Substitutions in a nanobody against a PTS HPr component

The starting design is a 122-residue nanobody, modelled against a Eubacteriales protein annotated as a PTS HPr component phosphorylation site, possibly a single domain of it.

Target sequence: MLKKTYLINLSNINDLQNFVNDLNNMVVSDVDAMVGRYTIDAKSVLGMMSICNKNITVGIHSCSSYDFQCFKNICEKYEVTE

Starting nanobody: QVQLQESGGGLVQAGGSLRLSCAASGSIFSINNMGWYRQAPGKEREFVATITRGGSAVYADSVKGRFTISRDNAKNTVYLQMNSLKPEDTAVYYCAVIRLDFRAKTVEVDYWGQGTQVTVSS

Modelled complex:
Amino acid sequence: MLKKTYLINLSNINDLQNFVNDLNNMVVSDVDAMVGRYTIDAKSVLGMMSICNKNITVGIHSCSSYDFQCFKNICEKYEVTE
Amino acid sequence: QVQLQESGGGLVQAGGSLRLSCAASGSIFSINNMGWYRQAPGKEREFVATITRGGSAVYADSVKGRFTISRDNAKNTVYLQMNSLKPEDTAVYYCAVIRLDFRAKTVEVDYWGQGTQVTVSS
Repeated sequence: MLKKTYLINLSNINDLQNFVNDLNNMVVSDVDAMVGRYTIDAKSVLGMMSICNKNITVGIHSCSSYDFQCFKNICEKYEVTE
Repeated sequence: QVQLQESGGGLVQAGGSLRLSCAASGSIFSINNMGWYRQAPGKEREFVATITRGGSAVYADSVKGRFTISRDNAKNTVYLQMNSLKPEDTAVYYCAVIRLDFRAKTVEVDYWGQGTQVTVSS
């Protein structure tokens, strides 16, 4: 199983809702959100509400190139650049 | 059954712009994801851009920043604005209705348009 990851920040509730909504409308593969030792379903609005305005790592499971392109584009909107 | 009618292709010099249109008709009530693919001579058909009913868009890396997909839900029409065109953008461009199956985790094209030729001369 190949995971690709992005470091993102969802700085407000609108960004969080849009991120989760885009995953649920465009990405068929499972996506994990990782904060510290915890992994949550990035497609769950309820689970994701607890991590608003934090740097989080999101990763996609084994996927087609179409799914990866969608995931990449969605994550880049919120990617933390160092 | 869904019919897709493309227009706007043609010949353009490198650096130029074209706007493609794709009008959908028929049994269109459940169409969520629409997009564009292209096929250059001797190559496989490749993804270009997709847009949801809500307006969220995704682009292939090769066109990001130069192409813009948009959608008029009232007209059931999807547009592809192509700016800063390059000779490598030369291809037949196909409109597509894209079906996502979240249980099977598959992406399929339910309906293709007939294609419109875009030729970019150097």

Numbering runs sequentially along each chain, not by an antibody scheme. All structures and binding changes here are computational predictions, not laboratory observations.

The nanobody's CDR2 lies against the target's helical residues Asp22, Met26, Tyr66, Cys70 and Asn73, while CDR3 reaches across to a target loop bearing Val28 and Asp30. From the framework, Asp61 and Lys64 form salt bridges with target Lys72 and Glu76. Each round alters the nanobody and is compared with the template, the best design so far.

1. What do Asn33Phe in CDR1 and Val58Pro in CDR2 do together? Predicted binding is weaker. In the template, Asn33 grazes target Asn25, and Val58 rests against target Met26, Cys70 and Asn73. The variant cannot be placed reliably, so its contacts are unknown, and either substitution could be responsible.

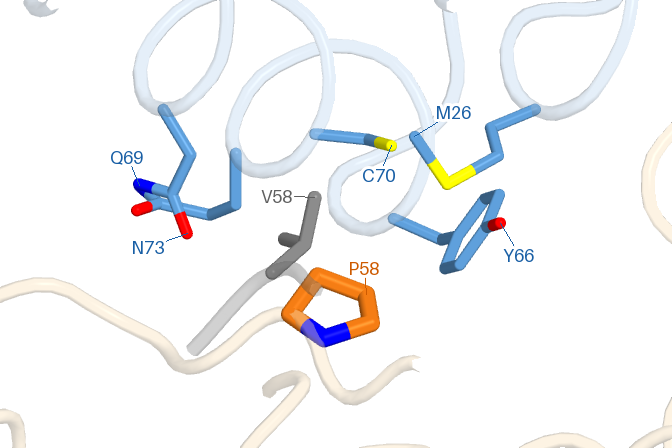
Val58Pro near target Met26, Cys70 and Asn73, with the old side chain gray, the new one orange and target residues blue. These views use one predicted model apiece and draw its polar contacts as dashes; the text counts only contacts that most of the models share.

2. How does the design fare with Thr50Asn and Tyr59Leu in CDR2, plus Leu100Ile and Phe102Leu in CDR3? It underperforms in silico, and its position becomes uncertain. Thr50 hydrogen-bonds to target Tyr66 in the template, while Leu100 and Phe102 both lean on target Val28. Reshaping these side chains may spoil the fit, though their effects cannot be separated.

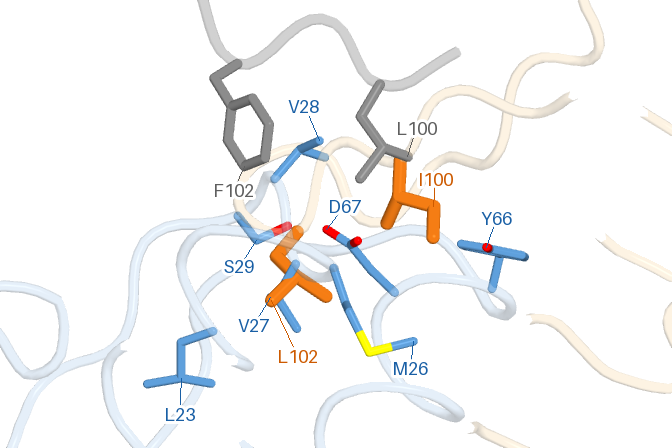
Phe102Leu and Leu100Ile, overlaid on the template's pose, near target Met26, Val27 and Val28.

3. What about Ser56Asp and Ala57Lys in CDR2, with Ile98Val and Phe102Ala in CDR3? The modelled interaction gets much weaker, and no dependable arrangement emerges. Aspartate could repel target Asp22, the hydrogen-bond partner of Ser56. The CDR3 substitutions also trim side chains that meet target Tyr66 and Val28, so several causes are plausible.

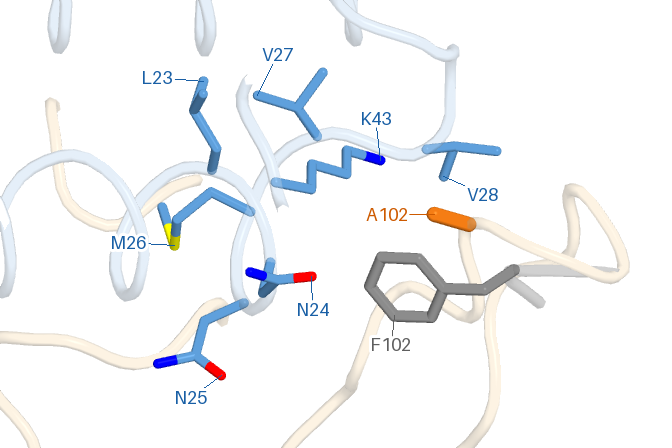
Phe102Ala near target Asn24, Asn25 and Val28.

4. Does Asp101Leu alone, in CDR3, make a difference? The variant is less likely to bind, by the model, and has no trustworthy placement. Asp101 only brushes target Val28, so its contacts do not explain the loss. It might instead help shape the loop.

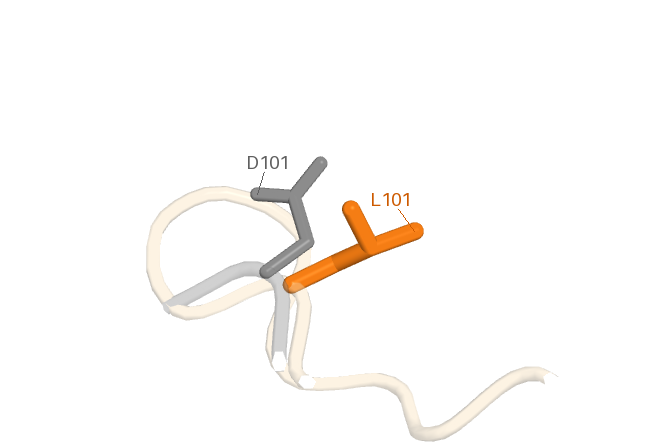
Asp101Leu, with no target residue near enough to be drawn.

5. What follows from Thr52Ala and Ser56Thr, both in CDR2? The pair is predicted to boost binding, and this variant becomes the template. Ala52 still meets target Met26. Thr56 retains the hydrogen bond to target Asp22 and now also nestles against that residue and Met26. Its added methyl group may help, although this round cannot divide the credit.

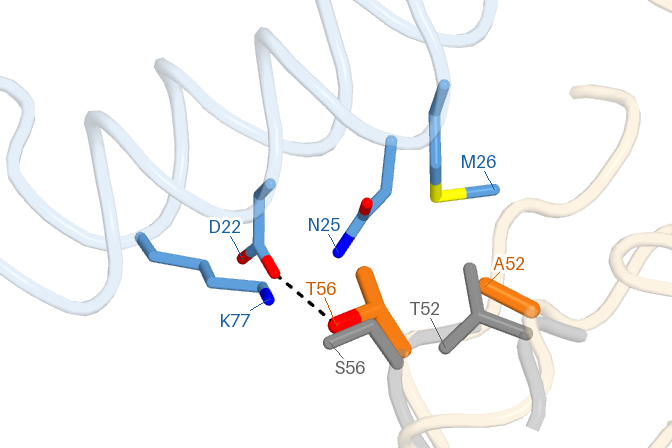
Ser56Thr and Thr52Ala near target Asp22 and Met26.

6. How do Val58Ser in CDR2 and Val107Tyr in CDR3 affect the design? Predicted binding is much weaker, with no convincing docked structure. Val58 sits among target Met26, Gln69, Cys70 and Asn73, and Val107 bridges target Val28 and Tyr66. Serine could leave a gap at the first site, and tyrosine could crowd the second.

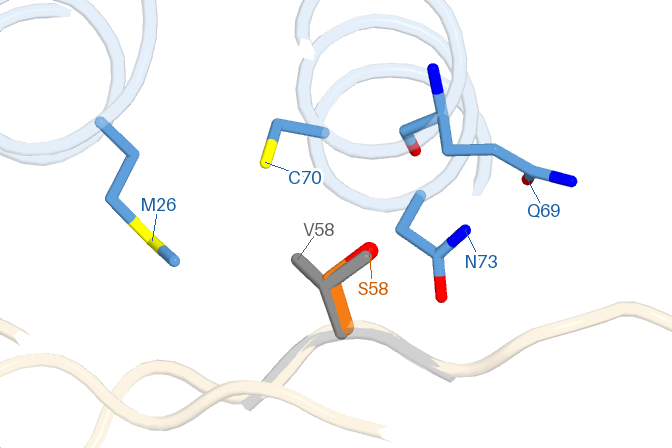
Val58Ser, overlaid on the template's pose, near target Met26, Gln69, Cys70 and Asn73.

7. And Val58Ser by itself? The modelled interaction again gets far weaker, and the placement stays uncertain. This substitution is therefore enough for a large loss. A small polar side chain probably cannot replace valine's hydrophobic contact with target Met26 and Cys70.

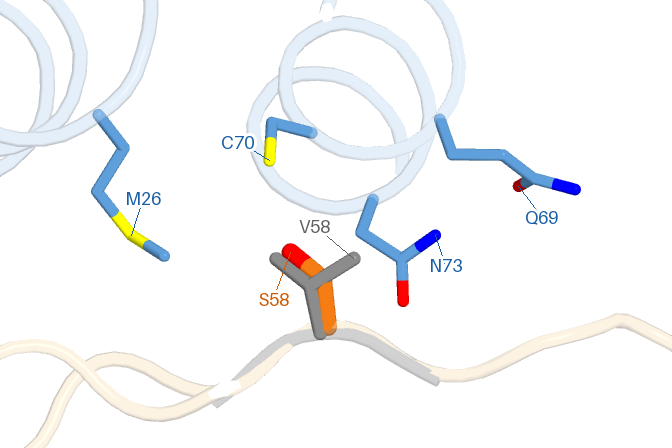
Val58Ser alone, overlaid on the template's pose, near target Met26 and Cys70.

8. What happens with Leu100Tyr and Asp101Gly in CDR3? Together they are predicted to diminish binding sharply, and the model cannot settle on a complex. Leu100 lies against target Met26 and Val28, where a larger, more polar ring may fit poorly. Glycine next door could also loosen the loop.

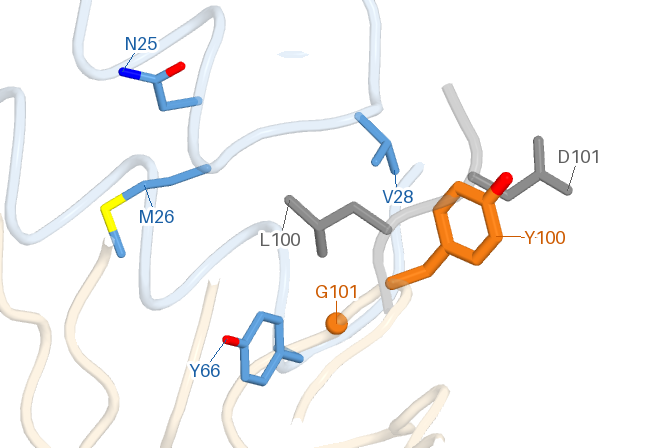
Leu100Tyr and Asp101Gly, overlaid on the template's pose, near target Met26 and Val28.

9. What comes of Ile28Thr in CDR1, Gly54Asn in CDR2, and Phe102His and Val109Ile in CDR3? This variant outperforms in silico and becomes the template. Phe102 lay against target Asn24, Asn25 and Val28; His102 keeps the Val28 contact and hydrogen-bonds to the Asn24 backbone, which a phenyl ring cannot do. Asn54 skims target Asp22 and Asn25, while nanobody positions 28 and 109 make no lasting contact. Elsewhere, Asn33 gains a hydrogen bond to the target's Asn25 backbone and Leu100 reaches target Val27, though Val58 leaves target Gln69 and Lys105 leaves target Val28. The new hydrogen bonds may explain the gain, but no substitution is isolated.

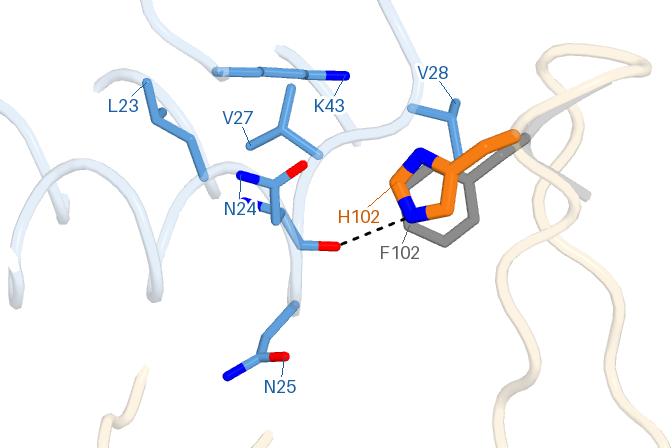
Phe102His near target Asn24, Asn25 and Val28.

10. What is the effect of Asn33Thr in CDR1? By the model, the nanobody is much less likely to bind. The hydrogen bond to the target's Asn25 backbone disappears, and Thr33 only grazes target Asn25, Met26 and Tyr66. Asparagine's amide seems to have a reach and geometry that threonine lacks.

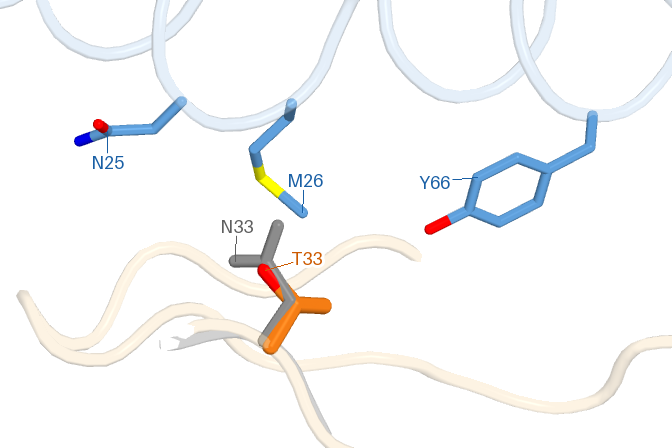
Asn33Thr near target Asn25, Met26 and Tyr66.

11. How does Tyr59Pro in CDR2 turn out? Predicted binding is much stronger, making this the new template. Tyr59's backbone hydrogen bond to target Asn73 is lost, and Pro59 has only faint contact with target Gln69 and Asn73. However, Asp61 now rests against target Gln69 and hydrogen-bonds to it through its own backbone, while Asn32 bonds to target Asn25. Proline's rigid ring may help indirectly, by positioning other residues.

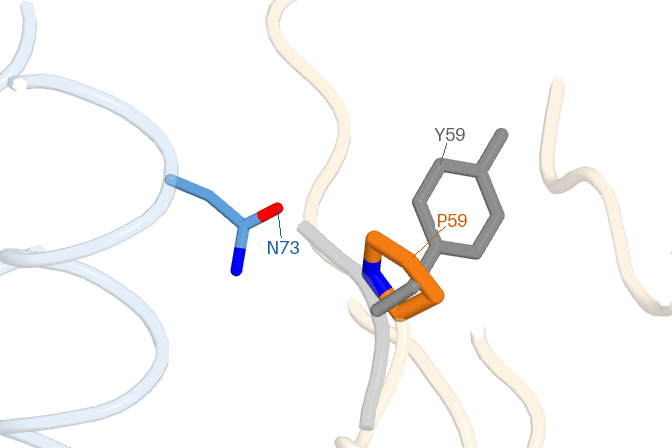
Tyr59Pro near target Asn73.

12. What do Ala52Ser, Arg53Ser, Asn54Gly and Val58Ile do to CDR2? The modelled interaction gets weaker. In this template Asn54 hydrogen-bonds to target Asp22 and Val58 again touches target Gln69; glycine and isoleucine lose those contacts. Ser52 still meets target Met26, and position 53 has no stable contact either way. Asn32's bond to target Asn25 and Asp61's packing against target Gln69 also go, so the cost may be shared.

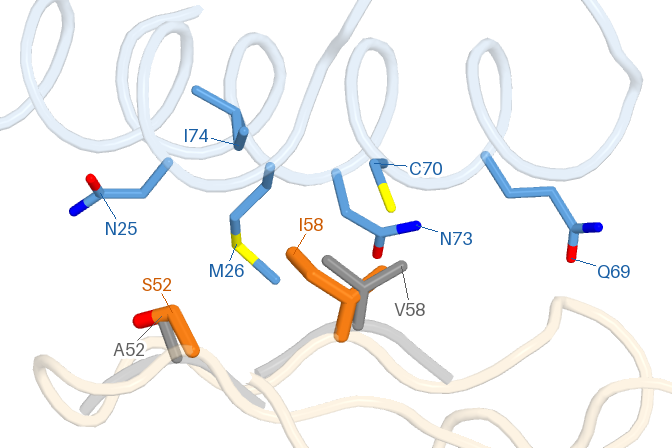
Val58Ile and Ala52Ser near target Met26, Gln69, Cys70 and Asn73.

13. What does Pro59His in CDR2 bring? The variant underperforms by a wide margin in silico. His59 restores the backbone hydrogen bond to target Asn73, yet Asn32, Ala52 and Asn54 lose their respective contacts with target Asn25, Met26 and Asp22. As in round 11, proline's backbone constraint appears to be worth more than that bond.

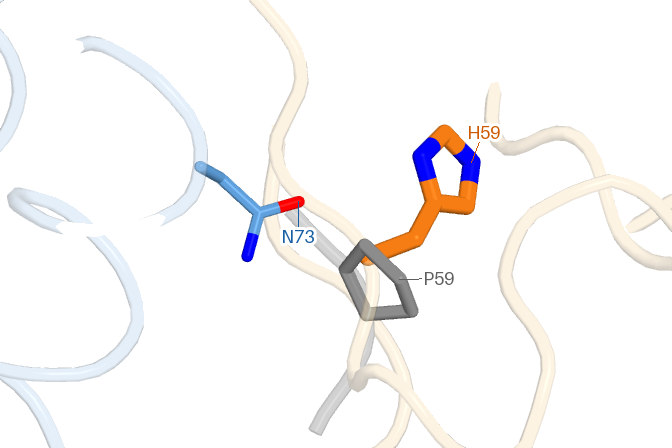
Pro59His near target Asn73.

14. How do Thr50Val, Ala52Tyr and Pro59Met in CDR2 combine with Asp101Leu in CDR3? Predicted binding is far weaker, and the geometry is unresolved. Valine lacks the hydroxyl for bonding to target Tyr66, and tyrosine at 52 may crowd target Met26. Replacing Pro59 and introducing Leu101 have each been unfavorable alone, so no single cause stands out.

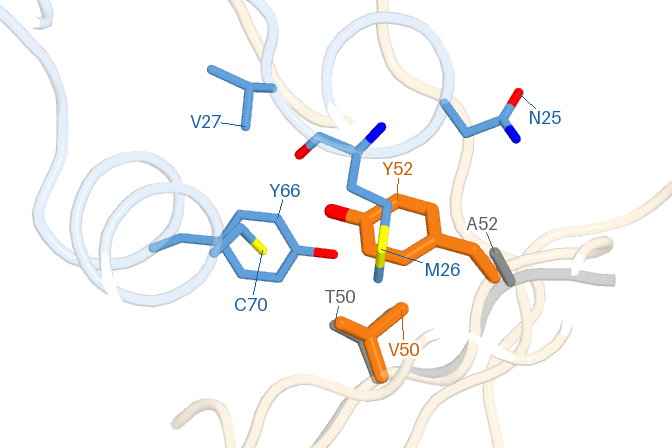
Ala52Tyr and Thr50Val, overlaid on the template's pose, near target Met26 and Tyr66.

15. What happens on reverting one CDR2 position, with Thr56Ser? This is predicted to diminish binding greatly. Ser56 still hydrogen-bonds to target Asp22 and touches Met26, but no longer nestles against Asp22. The contacts of Asn32, Ala52 and Asn54 vanish as in round 13. Threonine's methyl group seems to steady the surrounding interface, suggesting that it contributed in round 5.

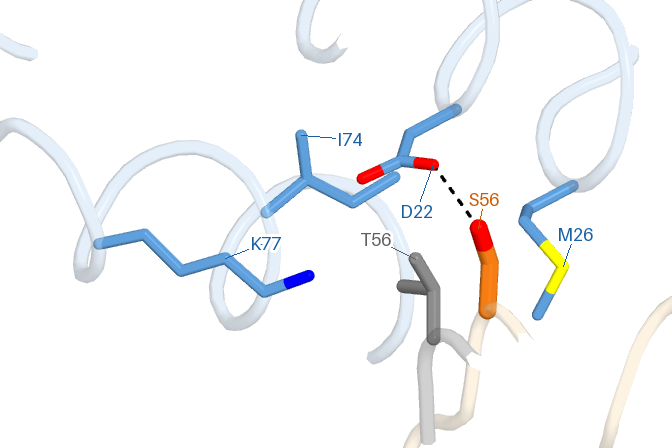
Thr56Ser near target Asp22 and Met26.

16. What about Thr50Ile and Thr56Gln in CDR2, alongside Leu100Phe and Lys105Ala in CDR3? The model finds the variant far less likely to bind and cannot place it reliably. Both threonine hydroxyls are removed, a ring replaces the leucine against target Met26, Val27 and Val28, and alanine cannot form Lys105's salt bridge with target Asp30. Any of these could matter.

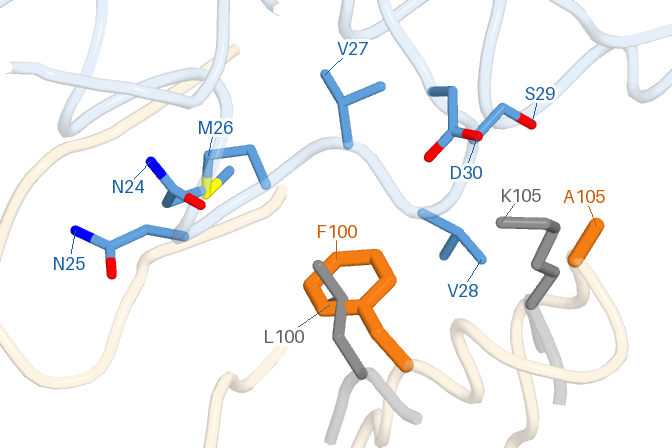
Leu100Phe and Lys105Ala near target Met26, Val28 and Asp30.

17. How does Val58Leu in CDR2 fare with His102Asn, Lys105Tyr and Thr106Tyr in CDR3? The modelled interaction gets much weaker, leaving the arrangement in doubt. Leucine may be too long for valine's site, asparagine may not reproduce His102's bond to the target's Asn24 backbone, and Tyr105 has no charge for target Asp30. Thr106 only skims target Val28. Individual effects remain unknown.

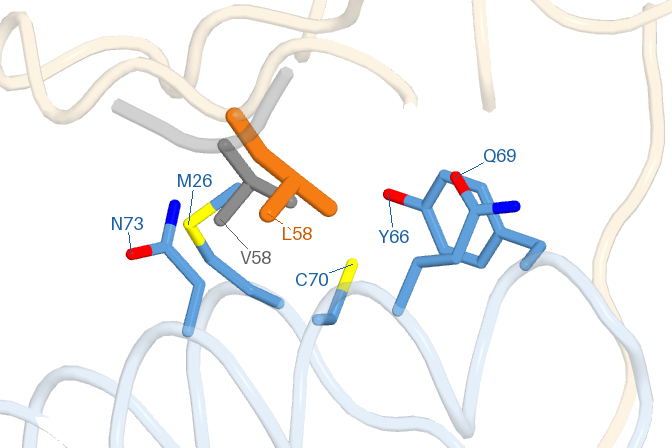
Val58Leu near target Met26, Gln69, Cys70 and Asn73.

The best design is the template from round 11, carrying Ile28Thr, Thr52Ala, Gly54Asn, Ser56Thr, Tyr59Pro, Phe102His and Val109Ile. Its predicted binding is much stronger than the starting design's, and its interface is modelled with confidence.

Final nanobody: QVQLQESGGGLVQAGGSLRLSCAASGSTFSINNMGWYRQAPGKEREFVATIARNGTAVPADSVKGRFTISRDNAKNTVYLQMNSLKPEDTAVYYCAVIRLDHRAKTVEIDYWGQGTQVTVSS

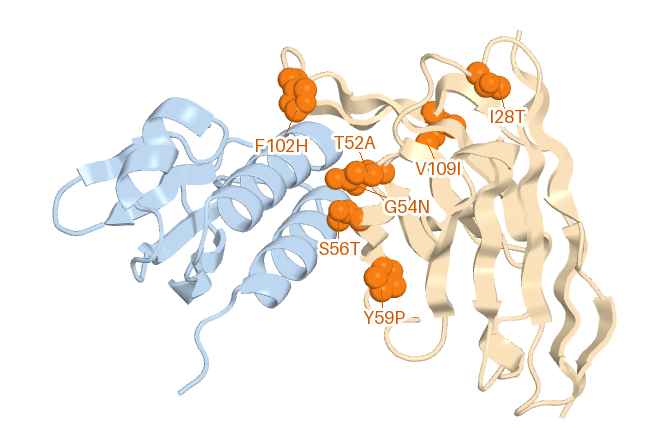
The final complex, with the target pale blue, the nanobody pale orange and side chains that differ from the start as orange spheres.

The predictions favor compact nonpolar side chains around the target's Met26, Val28 and Tyr66, supplied by nanobody Ala52, Val58, Leu100 and Val107. Around these, they favor well-placed polar groups: Asn32 and Asn33 for target Asn25, His102 for target Asn24, Asn54 and Thr56 for target Asp22, and Thr50 for target Tyr66. Nanobody Asp61, Lys64 and Lys105 complement the charges of target Lys72, Glu76 and Asp30.

Single substitutions give the firmest support to Asn33, Thr56, Val58, Pro59 and Asp101, the last two despite little direct contact. The predictions argue against threonine at 33, serine at 56 or 58, tyrosine or histidine at 59, and leucine at 101. Bulky rings at 52, 100 or 107, and loss of the charge at 105, also look unfavorable, but these appear only in combination with other substitutions.